Nanobody swaps against a ModE family transcriptional regulator

The target is a bacterial ModE family transcriptional regulator.

Target sequence: MRCEIRLLLYDPAGRPFMGVGTLWLLQRIDALASVRQAALDMEMSYPKALRMIQQLENQLGQPVVVRTRGGRAHGGAVLTPFGRGFVEGYIQLIHELQDTADARISGFIRPPG

Starting nanobody, numbered sequentially rather than by an antibody scheme: QVQLVESGGGLVQPGGSLRLSCAASGFTFGILGAGWFRQDPGKEREFVAALDWSNGYTAYADSVKGRFTISRDNAKNTLYLQMNNPKPEDTAVYYCARLRGYIGRYTESDADYWGQGTQVTVSS

All structures and outcomes here are model predictions, and none has been measured in an experiment.

Problem 1. How does S54G/I103V compare with the starting design?

Solution. The two are about level in silico, so the start remains the working design. In the binder's CDR2, Ser54 rests against target Glu88, which glycine only grazes. In CDR3, Ile103 has no steady partner, and valine just brushes target His95. Neither side chain appears to carry much of the interface.

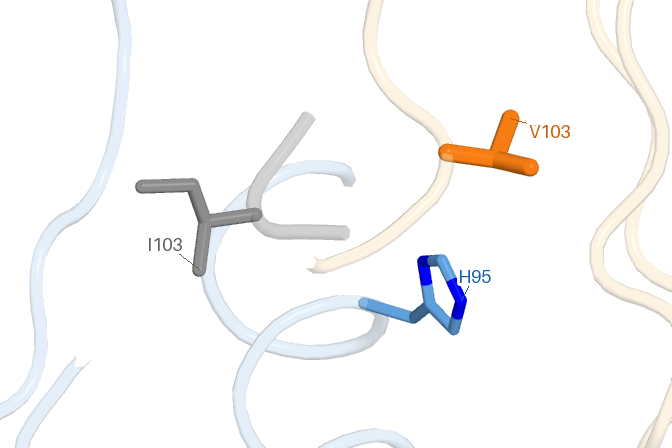
I103V near target His95, with the old binder laid onto the new pose, the old side chain gray, the new one orange and target residues blue. Dashes in these pictures mark polar contacts in a single prediction; the text follows the consensus of the predictions, so the two can differ.

Problem 2. What happens with G26N/R105K?

Solution. It underperforms badly in silico and is dropped. Binder Gly26 in CDR1 skims target Leu32, while Arg105 in CDR3 lies against target Glu4 and forms a salt bridge with it, close to target Arg6. The variant has no reliable pose. Lysine keeps the charge but lacks arginine's broad, flat tip, and asparagine is less flexible than glycine, so either swap could be responsible.

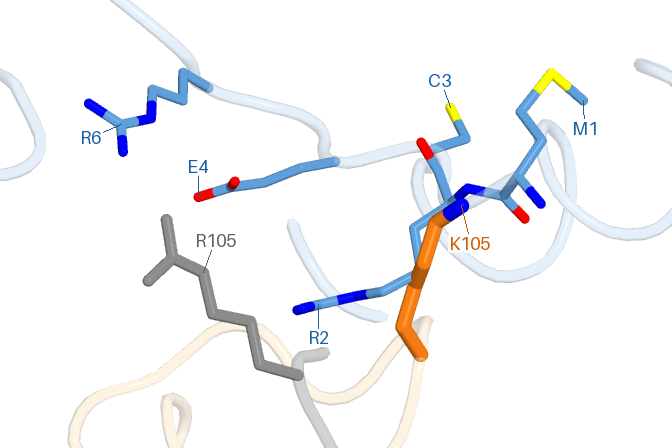
R105K laid onto the earlier pose, near target Arg2, Glu4 and Arg6.

Problem 3. How does G30N fare in CDR1?

Solution. In silico it underperforms by a wide margin, so glycine stays. Binder Gly30 sits just within reach of target Asp30 and Arg84. The variant cannot be placed confidently, but a plausible reading is that the loop needs glycine's small size or backbone freedom here.

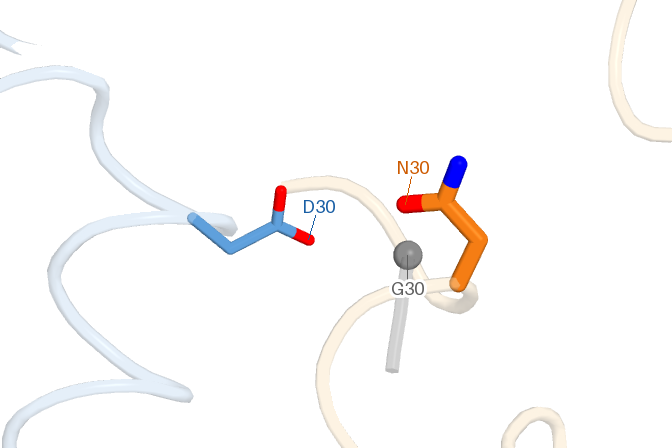
G30N laid onto the earlier pose, beside target Asp30.

Problem 4. What does D112Q do in CDR3?

Solution. This swap underperforms in silico and is set aside. Binder Asp112 forms a salt bridge with target Arg28, although it also lies near the negative target Asp41. Neutral glutamine removes both attraction and repulsion, and the pose becomes uncertain, suggesting that the attraction matters more.

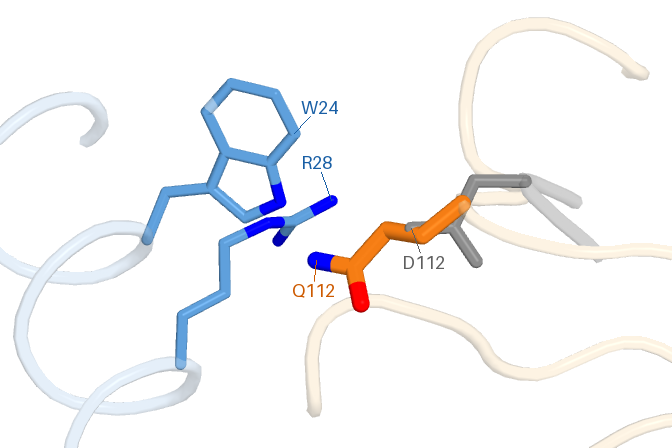
D112Q with target Trp24 and Arg28.

Problem 5. What is the effect of F27W?

Solution. The variant underperforms in silico and is not kept. In the binder's CDR1, Phe27 leans on the small methyl group of target Ala31. Tryptophan is also aromatic, but its larger ring system may fit poorly; there is no dependable pose to confirm this.

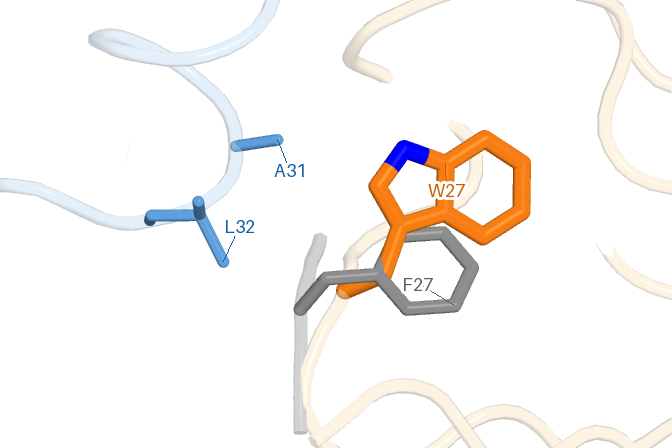
F27W laid onto the earlier pose, beside target Ala31 and Leu32.

Problem 6. One residue along, how does T28Y do?

Solution. It heavily underperforms the working design in silico, and threonine stays. Binder Thr28 makes a hydrogen bond with target Ala31, backbone to backbone. Tyrosine has the same backbone atoms, yet gives no convincing pose. Threonine's compact, branched side chain may help hold the loop where that bond can form.

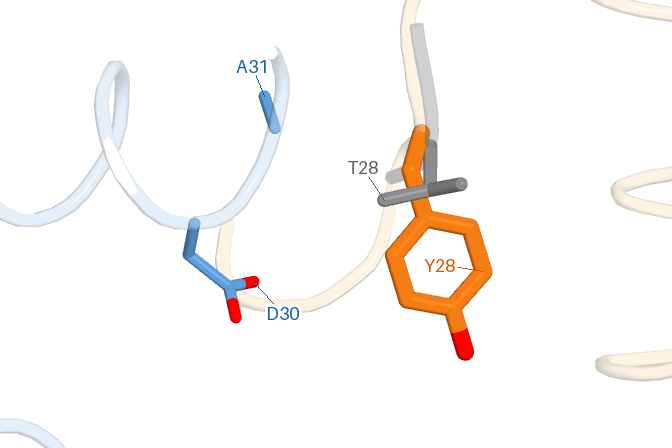
T28Y laid onto the earlier pose, near target Asp30 and Ala31.

Problem 7. What comes of F27M?

Solution. Methionine underperforms severely in silico and is rejected. It replaces the binder ring that meets target Ala31 with a flexible chain, and the pose is left in doubt. Together with the tryptophan trial, this suggests that phenylalanine's shape matters as well as its hydrophobicity.

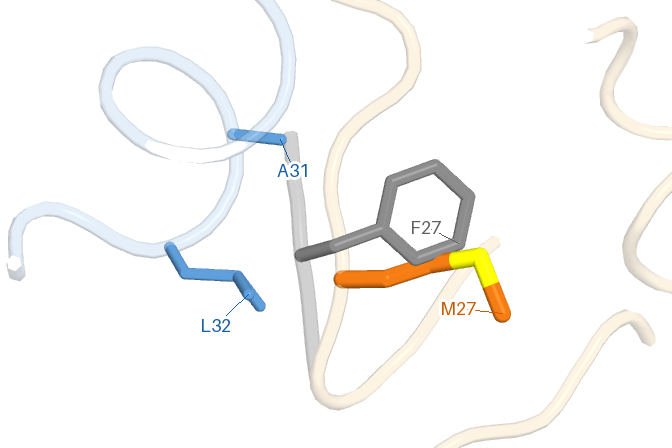
F27M laid onto the earlier pose, beside target Ala31 and Leu32.

Problem 8. How does I31L fare in CDR1?

Solution. It far outperforms the start in silico and becomes the working design. Binder Ile31 nestles against the helical target residues Gln27, Asp30, Arg84, Val87 and Glu88, with backbone hydrogen bonds to the first two. Leucine keeps most of this, but loses the packing against Gln27 and the bond to Asp30, while binder Ser54 eases off Glu88. These losses do not explain the gain; perhaps branching farther from the backbone suits the site.

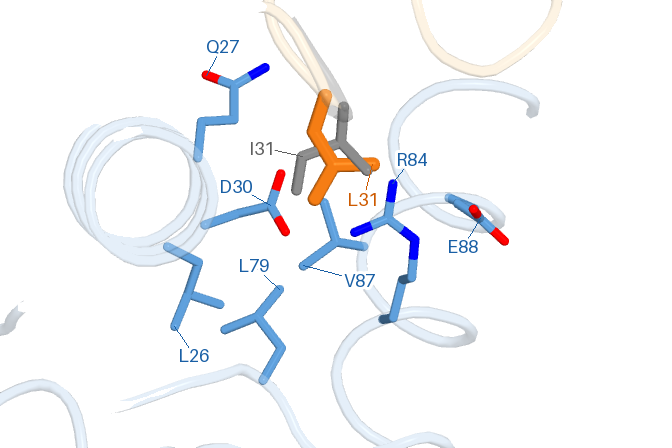
I31L among target Gln27, Asp30, Arg84, Val87 and Glu88.

Problem 9. What is the result of L31I/D110T?

Solution. The pair underperforms sharply in silico, and neither swap is kept. Binder Ile31 recovers its earlier contacts, as does Ser54. In CDR3, Asp110 only grazes target Arg2, and threonine finds no steady partner. Undoing the previous swap probably accounts for the drop, leaving the effect of D110T unknown.

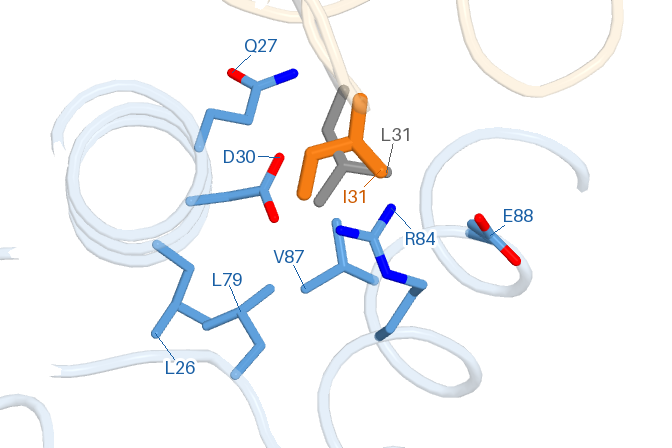
L31I among target Gln27, Asp30, Arg84, Val87 and Glu88.

Problem 10. What does Y102P do in CDR3?

Solution. Proline outperforms tyrosine in silico and joins I31L in the working design. Binder Tyr102 lies against target Val20, Leu23 and Ile94, whereas proline meets Ile94 and His95. Binder Ile103 loses a backbone hydrogen bond to target His95, but binder Arg105 re-establishes its packing and salt bridge with target Glu4, and binder Tyr106 settles against target Arg2. Proline's rigid ring may favor a loop shape that positions these neighbors well.

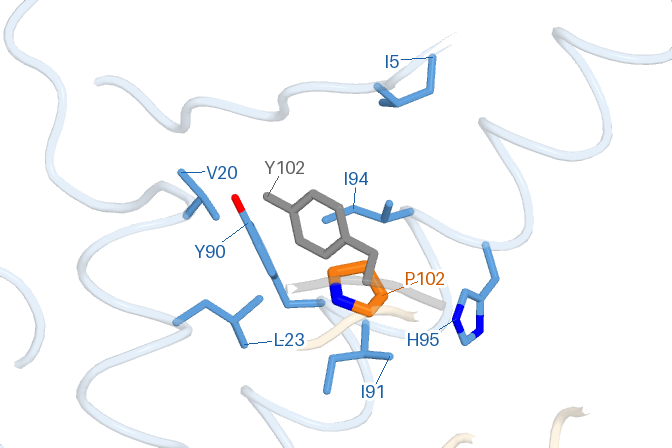
Y102P with target Val20, Leu23, Ile94 and His95.

Problem 11. How does L32F compare with the working design?

Solution. In silico it underperforms greatly, so leucine remains. Binder Leu32 in CDR1 touches target Gln27, and phenylalanine reaches Arg28 as well. Binder Leu31 and Tyr57 also gain packing, but binder Phe27 and Thr28 both lose their hold on target Ala31. The larger ring seems to lever that stretch of CDR1 away.

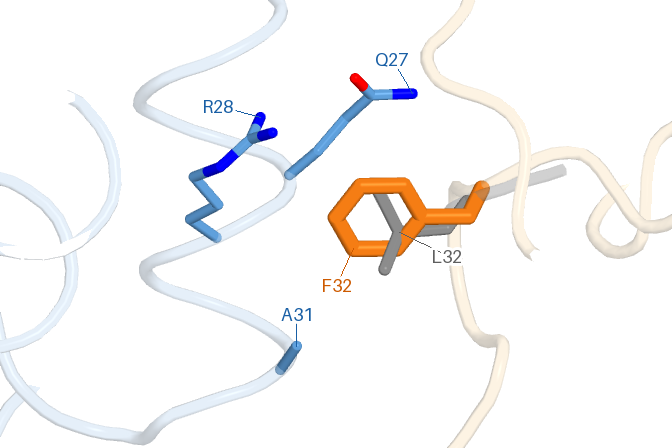
L32F with target Gln27, Arg28 and Ala31.

Problem 12. What happens with W53N in CDR2?

Solution. It roughly matches the working design in silico and is not adopted. Neither tryptophan nor asparagine makes steady contact with the target, which fits that result. Shifts elsewhere, such as binder Leu32 reaching target Ala31, bring no clear net benefit.

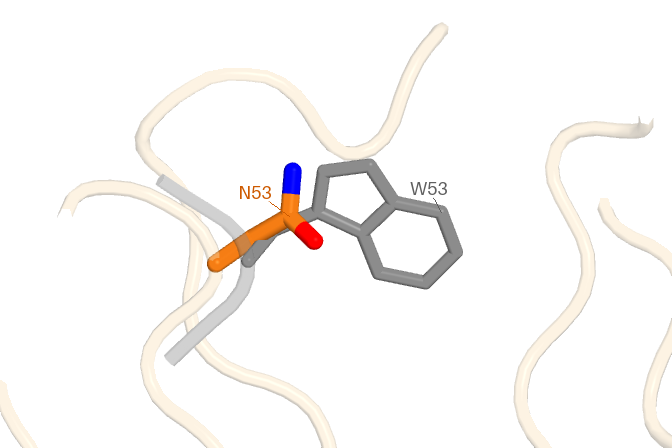
W53N, with no target residue close enough to be drawn.

Problem 13. What is the effect of L31Q?

Solution. Glutamine underperforms by a large margin in silico and is discarded. Binder Leu31 fits against target Val87, Asp30, Arg84 and Glu88, while the variant yields no trustworthy pose. Despite the surrounding charges, the valine and the carbon stems of its neighbors probably form a greasy patch that suits a polar amide poorly.

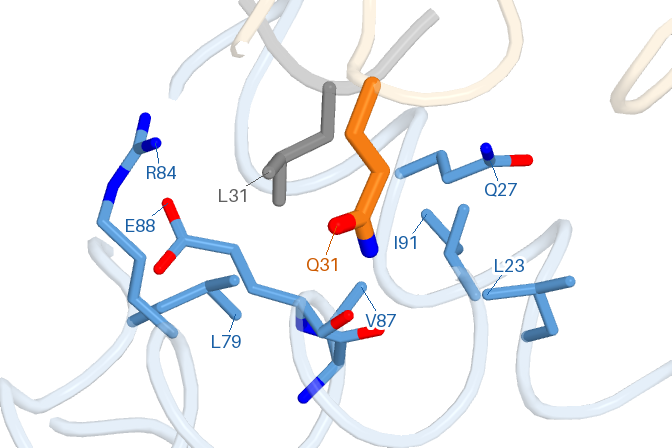
L31Q laid onto the earlier pose, near target Gln27, Arg84, Val87 and Glu88.

Problem 14. How does W53N/G104Q fare?

Solution. It outperforms the working design in silico, and both swaps are carried forward. Binder position 53 still has no steady partner. In CDR3, Gly104 merely brushes target Arg2, but glutamine lies against target Glu4, Ile5 and Gln98 and hydrogen bonds to the Ile5 backbone. Among other shifts, binder Leu31 and Arg100 gain backbone hydrogen bonds to target Asp30 and Arg28, respectively. Since W53N alone makes little difference, the gain probably comes from glutamine's reach and polar tip.

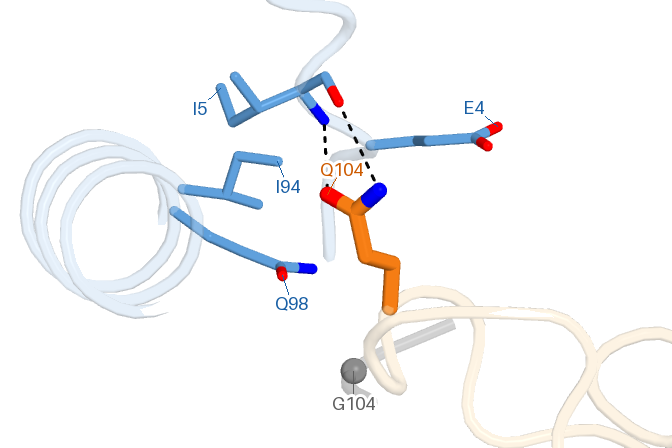
G104Q with target Glu4, Ile5, Ile94 and Gln98.

Problem 15. What comes of N53H?

Solution. The result is a near tie in silico, so asparagine stays. Binder Asn53 makes no lasting contact, whereas histidine rests against target Ile91. As in the earlier exchange of tryptophan for asparagine, this position seems tolerant, and an added contact need not improve a design.

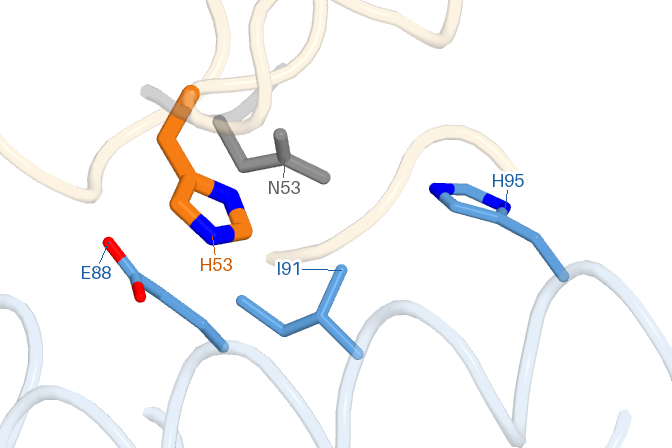
N53H with target Glu88, Ile91 and His95.

Problem 16. What does Y57L do in CDR2?

Solution. It underperforms badly in silico and is dropped. Binder Tyr57 sits against His95 on a target helix, and with leucine the nanobody can no longer be placed reliably. A flat aromatic ring may cover the histidine in a way that a shorter, branched chain cannot.

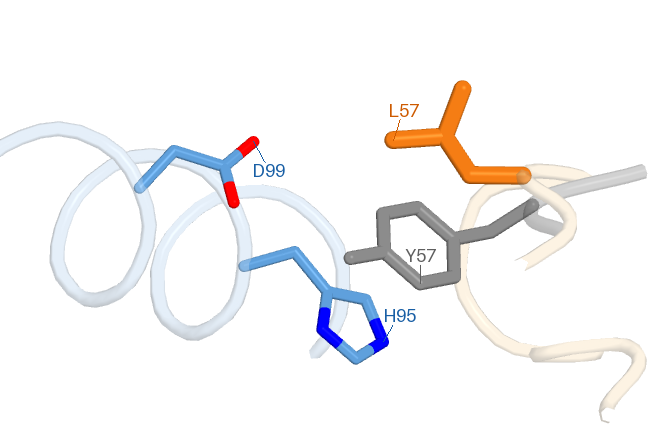
Y57L laid onto the earlier pose, near target His95 and Asp99.

Problem 17. How does R100Y fare in CDR3?

Solution. This swap strongly underperforms in silico, leaving the working design unchanged. Binder Arg100 lies against target Trp24 and makes a backbone hydrogen bond to target Arg28. With tyrosine the nanobody takes a different pose, in which the new ring meets target Arg28, Ala31 and Asp41 and hydrogen bonds to Asp41. These contacts apparently do not make up for the old arrangement, where arginine's positive charge may be drawn to the tryptophan ring.

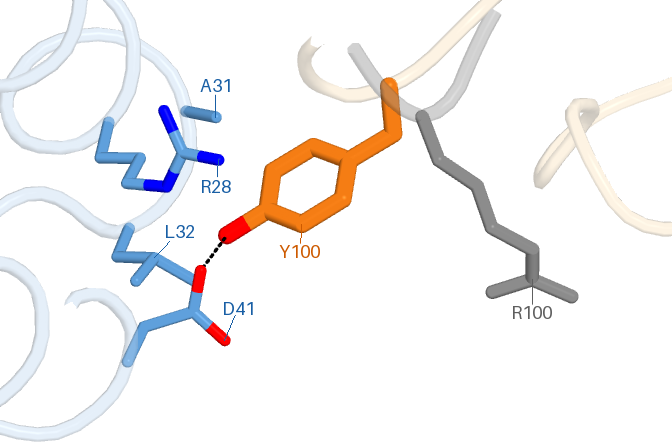
R100Y with the old binder laid onto the new pose, near target Arg28, Ala31, Leu32 and Asp41.

The best design overall carries I31L/W53N/Y102P/G104Q. It far outperforms the start in silico, and its interface is predicted with confidence.

Final sequence: QVQLVESGGGLVQPGGSLRLSCAASGFTFGLLGAGWFRQDPGKEREFVAALDNSNGYTAYADSVKGRFTISRDNAKNTLYLQMNNPKPEDTAVYYCARLRGPIQRYTESDADYWGQGTQVTVSS

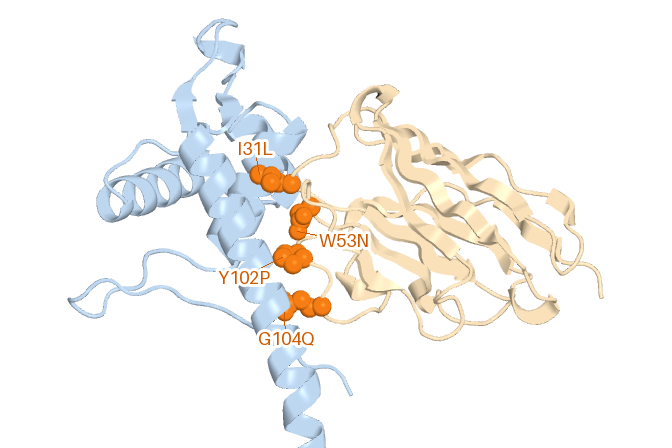
The whole final complex, with the target pale blue, the binder pale orange and the side chains of I31L/W53N/Y102P/G104Q as orange spheres.

In the binder's CDR1, the predictions favor a precise fit to the target's helices. That means leucine at 31 against target Val87 and its neighbors, the Phe27 ring and Thr28 backbone on target Ala31, a small Gly30, and Leu32 rather than a bulkier ring. In CDR2 they favor aromatic Tyr57 on target His95, while position 53 accepts varied side chains.

In CDR3 they favor Arg100 on target Trp24, a compact Pro102 that ends up against target Leu23, Ile91 and Ile94, and a polar Gln104 reaching the backbone of target Ile5. Modelled salt bridges join binder Arg98, Arg105 and Asp112 to target Asp41, Glu4 and Arg28, respectively, though only Asp112 is probed by a single swap. The predictions argue against enlarging CDR1 side chains, making binder position 31 polar, neutralizing Asp112, or adding contacts at the cost of the established pose.